Our target is an ATP-cone domain-containing protein from the bacterial candidate phyla, possibly just one domain of it: MTHVVKASGAIQNYSAEKHRRSIQRSLYAVHVKAAVAHEITDKILHACHSWRENKAEVTTLDLKTFTIKQLTHYDKDAAMVYKKHKDIW

Our starting binder is a nanobody: QVQLVESGGGLVQAGDSLRLSCAASGLTFDYAELGWFRQAPGREREFVASIFTVDDTTYGTDSVKGRFAISRDNAKNTMYLQMNSLKPEDTAVYYCAARVFTRDSGGIDYWGQGTQVTVSS

The site centres on a helical stretch of the target carrying E17, R21, Q24, R25 and Y28, with H38 and the loop residues H31 and W89 nearby. The binder's E33, in CDR1, pairs with both arginines, while its F52 in CDR2 and F101 in CDR3 lie against the helix. Every structure and binding effect here is computed, and none is measured. All mutations are in the binder, and numbering runs sequentially along each chain, without an antibody scheme. Each step starts from the best design so far, which I call the parent sequence.

We begin with D55->G + R103->K + D104->K, and predicted affinity is far lower. In CDR2, glycine gives up the hydrogen bonds from D55 to target Y28 and H38. In CDR3, K103 keeps arginine's charge but loses its hold on target V30 and D77. Although K104 finds target A29 and V81, the binder shifts, and E33 loses its salt bridge to target R21.

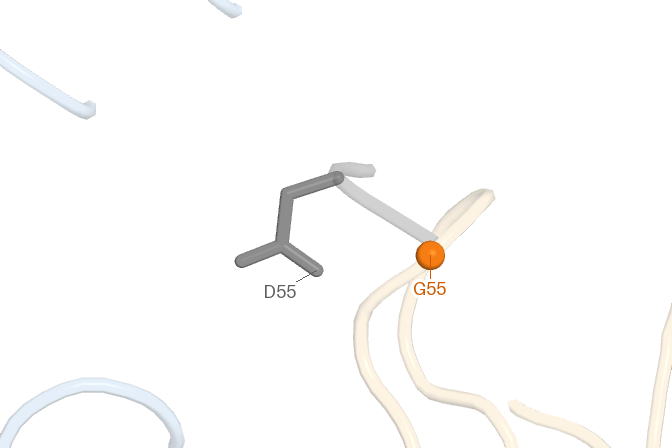
D55->G, with the old binder laid onto the new pose; old side chains are gray, new ones orange and target residues blue, though none is close enough to draw here. Dashes in these pictures mark polar contacts in a single prediction; the text follows the consensus of the predictions, so the two can differ.

Next comes Y31->S + E33->W + G35->F, all in CDR1, which is expected to hurt badly. No reliable pose emerges, so we can reason only from the parent sequence. There, Y31 rests on target H31 and E33 balances target R21 and R25. Removing that acid while adding two bulky rings plausibly spoils both charge and fit.

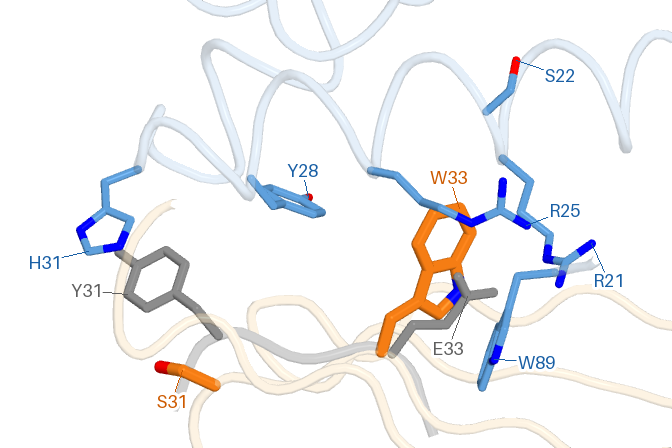
E33->W and Y31->S laid onto the earlier pose, with target R21, R25, H31 and W89.

With Y31->D + Y59->F + F101->V, the nanobody is predicted to bind much more weakly, and its placement is uncertain. Position 59, in CDR2, loses the hydroxyl that can hydrogen bond to target Q24. The other mutations remove the rings lying on target H31 and on R25, Y28 and A29. Any of these losses could matter.

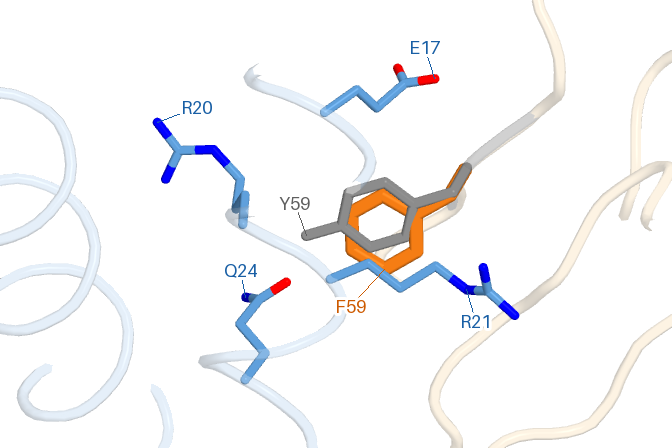
Y59->F laid onto the earlier pose, with target E17, R20, R21 and Q24.

For Y31->K + R99->Y + R103->K, the predicted effect is strongly negative, again without a dependable structure. In the parent sequence, R99 of CDR3 sits near target R25, positive beside positive. Tyrosine would remove that repulsion, but any benefit may be outweighed by disturbing the contacts of Y31 with target H31 and R103 with target D77.

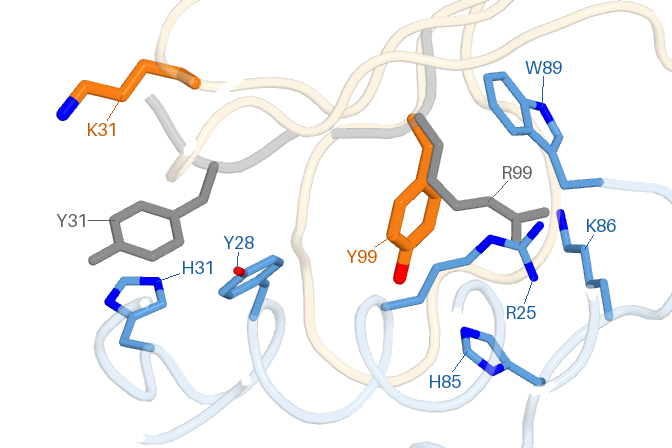
R99->Y and Y31->K laid onto the earlier pose, with target R25, H31, K86 and W89.

Now take D55->E alone. Predicted affinity is higher, and this becomes the parent sequence. Glutamate keeps the hydrogen bonds to target Y28 and H38, and extends its packing from Y28 to A34 and H38. The extra methylene probably lets the same acidic group settle more closely against this patch in the current pose.

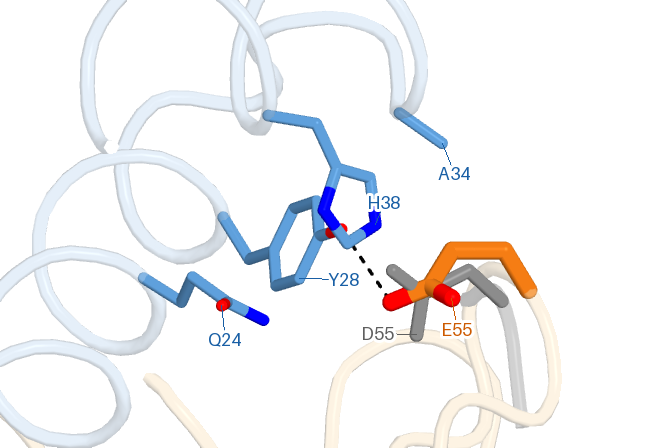
D55->E beside target Q24, Y28, A34 and H38.

The mutation R103->T is expected to hurt. Arginine lies against target V30 and forms a salt bridge with D77, whereas the short, neutral threonine finds no lasting partner. Contacts appear elsewhere, including a backbone hydrogen bond between binder G106 and target K86, but they apparently fail to compensate.

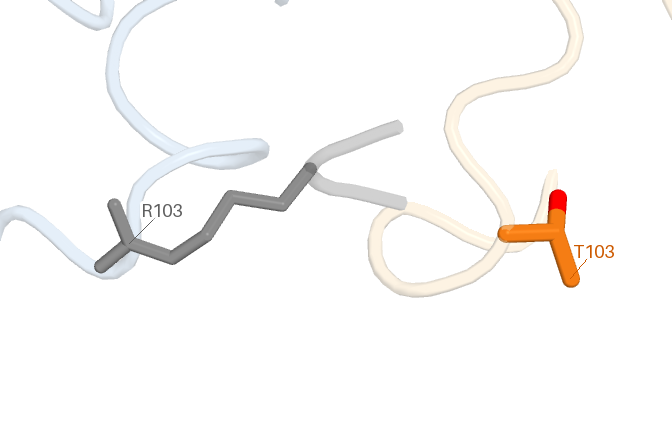
R103->T, with the old binder laid onto the new pose and no target residue near enough to draw.

Our next step is Y31->F + Y59->L + R99->K, and predicted affinity is much lower. F31 still meets target Y28 and H31, and L59 still meets target E17 and R21. K99 stays positive but makes no lasting contact, where arginine sits near target R25. These modest differences do not explain so large a drop.

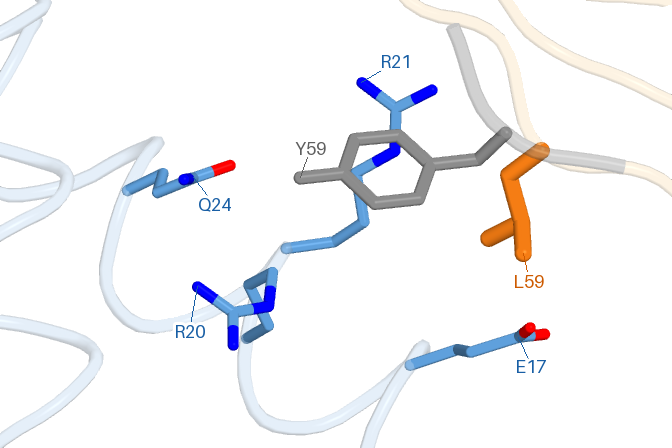
Y59->L with target E17, R20, R21 and Q24.

The combination E55->S + Y59->D + S105->D is predicted to bind far more weakly. S55 keeps the hydrogen bond to target Y28 but loses A34 and H38. D59 puts an acid where tyrosine touches target E17, and the salt bridge from the binder's framework K65 to E17 disappears. Lost reach and charge repulsion are both plausible causes, while D105, in CDR3, only grazes target K86.

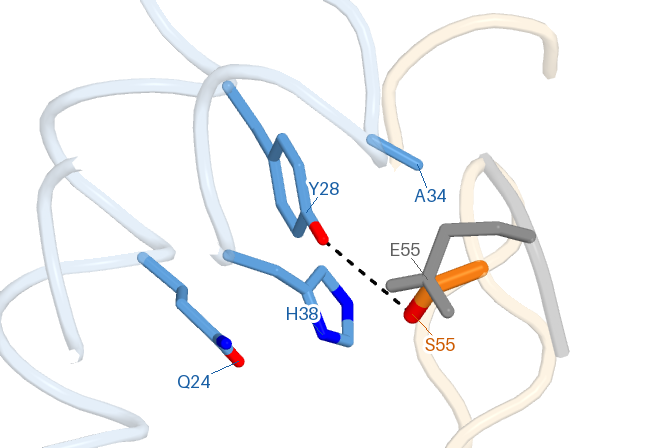
E55->S with target Q24, Y28, A34 and H38.

What about Y31->W + E33->Q + D109->L? It is expected to hurt greatly, and the complex cannot be modelled with confidence. Glutamine resembles glutamate in shape but cannot form its salt bridges to target R21 and R25. That makes it a suspect, although we cannot exclude the larger ring at 31 or the change to D109, a CDR3 residue with no firm target contact here.

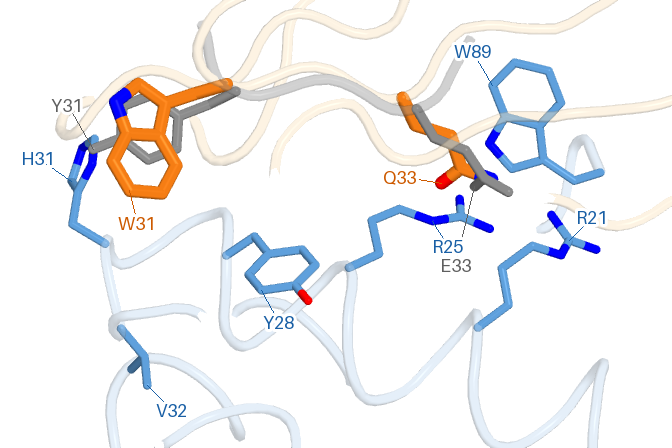
Y31->W and E33->Q with target R21, R25, Y28, H31 and W89.

For T57->S + R99->L + T102->S, the predicted effect is positive, and all three mutations enter the parent sequence. Leucine removes the positive charge near target R25 and nestles against target K86 and W89. Elsewhere, binder D104, D109 and W111 gain contacts with target K84, K86 and I88, respectively. S57 in CDR2 and S102 in CDR3 only brush the target, so leucine offers the clearest chemical explanation, but this step does not isolate it.

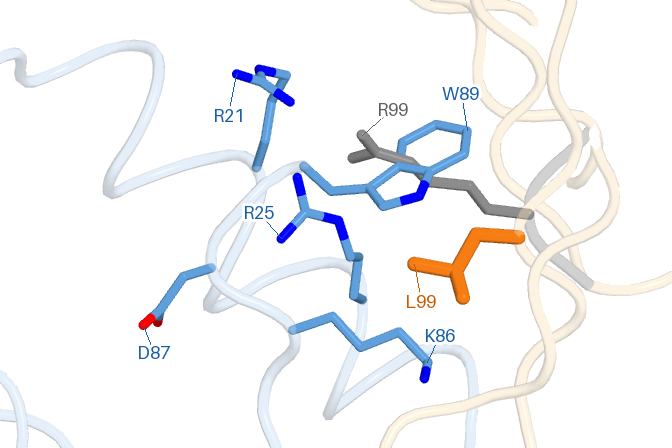
R99->L with target R21, R25, K86, D87 and W89.

Now consider G107->I, in CDR3. Predicted affinity is far lower. Glycine hardly meets target K86, whereas isoleucine presses against target R25, V81 and H85. Meanwhile, binder F37 loses target I88, L99 loses target K86, and D104 loses its backbone hydrogen bond to target K84. In this setting, the added bulk seems to displace more useful contacts than it creates.

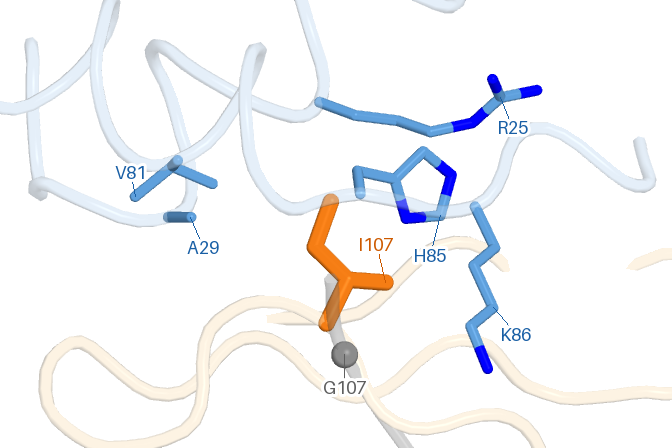
G107->I with target R25, A29, V81, H85 and K86.

With Y59->I, the design is predicted to bind more weakly. Tyrosine spans target E17, R20 and R21 and hydrogen bonds to Q24. Isoleucine retains only the contacts with E17 and R21. A short, branched hydrocarbon probably covers these long polar side chains less well than a flat ring tipped with a hydroxyl.

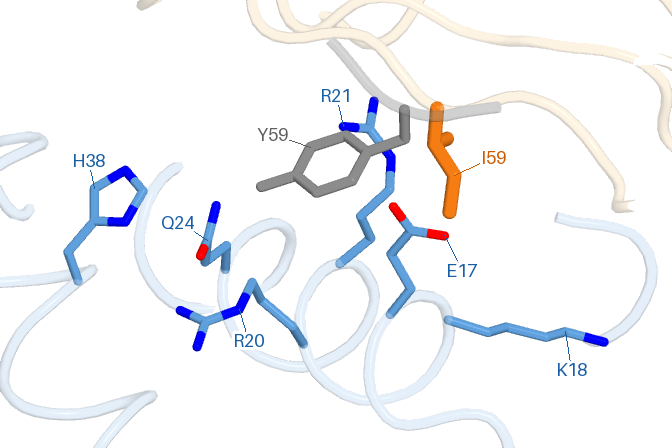
Y59->I with target E17, K18, R20, R21 and Q24.

The predicted effect of L99->F + S105->R + G106->V, all in CDR3, is sharply negative. F99 lies against target R25 instead of K86 and W89, V106 meets target K84, and R105 makes only a glancing contact. Binder E33 and F37 both lose their packing against target W89, which suggests that the bulkier loop unsettles the fit around that tryptophan.

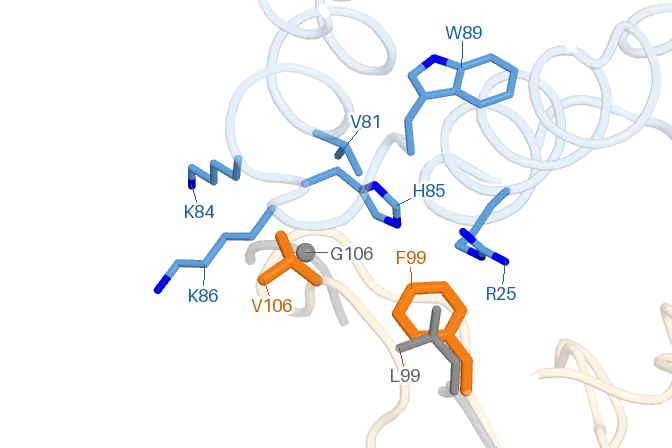
L99->F and G106->V with target R25, K84, K86 and W89.

Then we have S50->W + L99->E + I108->Q, which is expected to hurt severely and yields no trustworthy pose. Glutamate puts a charge where leucine rests on target K86 and W89. Tryptophan may be too large for position 50 in CDR2, close to target R21. I108 in CDR3 only skims target K86, but we cannot apportion the loss.

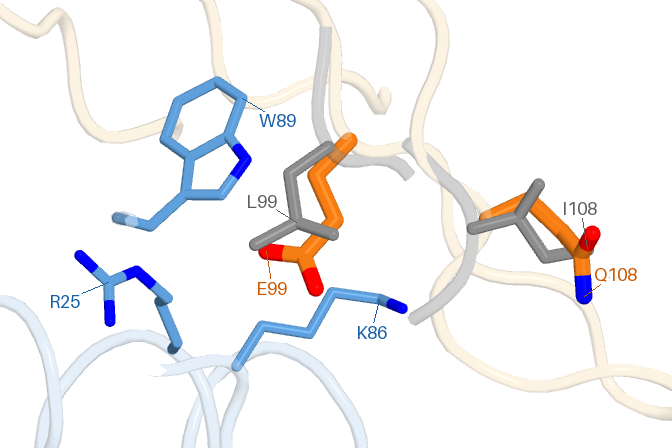
L99->E and I108->Q laid onto the earlier pose, with target R25, K86 and W89.

After D104->R alone, predicted affinity is much lower, and the binding geometry is uncertain. In the parent sequence, D104 hydrogen bonds to target K84 through its backbone, which arginine could in principle do too. Charge is a plausible explanation, since the mutation turns an acid into a base beside a target lysine.

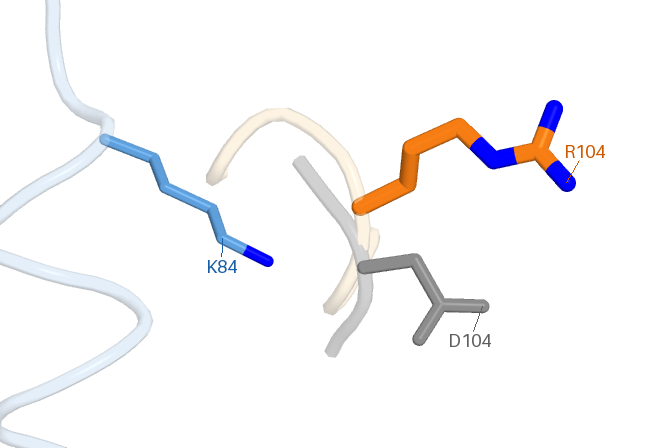
D104->R with target K84.

The variant E55->D + G107->I + D109->S is predicted to bind more tightly, and it becomes the parent sequence. The binder shifts, and D55 hydrogen bonds to target Y28 and H38, where E55 by now bonds only to Y28. I107 lies against target A29, H85 and I88, while S109 gives up aspartate's contacts with target K86 and W89. Binder S50 also gains hydrogen bonds to target R21.

Notice that G107->I alone is predicted to hurt, and that E55->D undoes an earlier gain. Perhaps the accompanying mutations allow a pose that accommodates isoleucine, but the credit belongs to the combination.

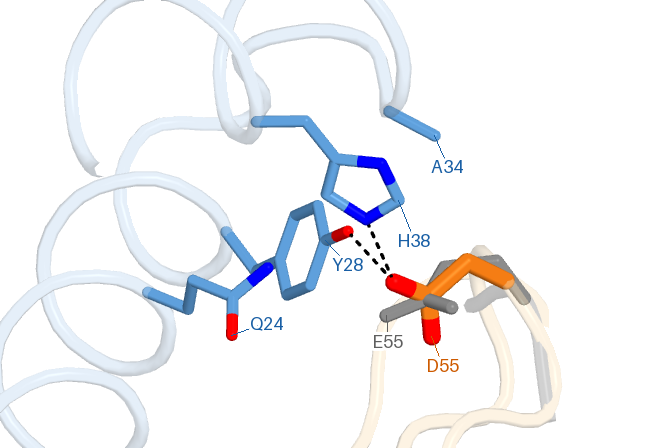
E55->D with target Q24, Y28, A34 and H38.

For D55->N + Y59->N + S102->I, the predicted effect is strongly negative. N55 loses the hydrogen bonds to target Y28 and H38 despite its similar size, suggesting that the acid matters. N59 no longer reaches target K18, and I102 scarcely touches target A29. Binder V54 and I107 also lose target A34 and I88, respectively, so the damage may be spread across the interface.

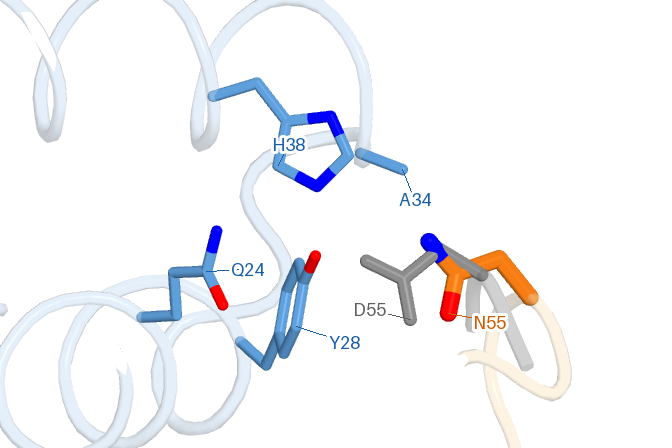
D55->N with target Q24, Y28, A34 and H38.

The best design overall therefore carries T57->S + R99->L + T102->S + G107->I + D109->S, with position 55 back at aspartate. Its interface is modelled with confidence, and its predicted affinity is far higher than that of the starting nanobody.

Here is its sequence: QVQLVESGGGLVQAGDSLRLSCAASGLTFDYAELGWFRQAPGREREFVASIFTVDDSTYGTDSVKGRFAISRDNAKNTMYLQMNSLKPEDTAVYYCAALVFSRDSGIISYWGQGTQVTVSS

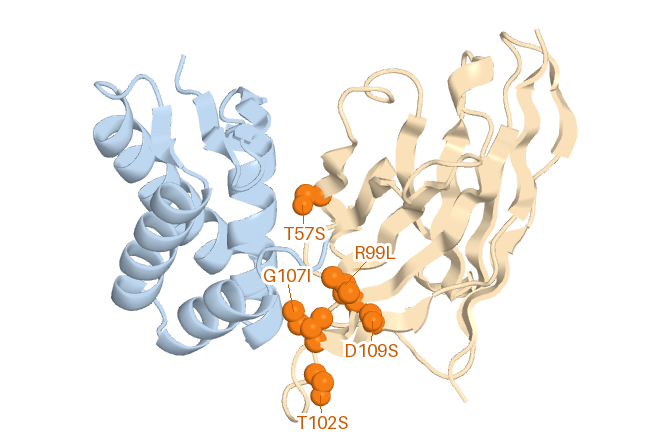
The whole final complex, with the target pale blue, the binder pale orange and the side chains that differ from the start as orange spheres.

So what does this target want from a binder? The predictions favor an acid at binder position 33, facing target R21 and R25, and another at 55, facing target Y28 and H38, where the preferred length seems to depend on context. They favor keeping the binder's rings at Y31, F52, Y59 and F101 along the helix and the loop after it, though only Y59 is tested alone. The best model also has binder S50 and S57 hydrogen bonding to target R21, and K65 pairing with target E17.

Around target I88 and W89, the predictions favor moderately sized nonpolar side chains: leucine at binder position 99 alongside the framework's F37, and isoleucine at 107, which succeeds here only together with D55 and S109. They argue against arginine at binder position 104 and against shortening R103 or Y59. With less certainty, because the mutations come in groups, they also argue against neutralizing the acids at 33 and 55 or crowding positions 35, 50 and 99 with large rings.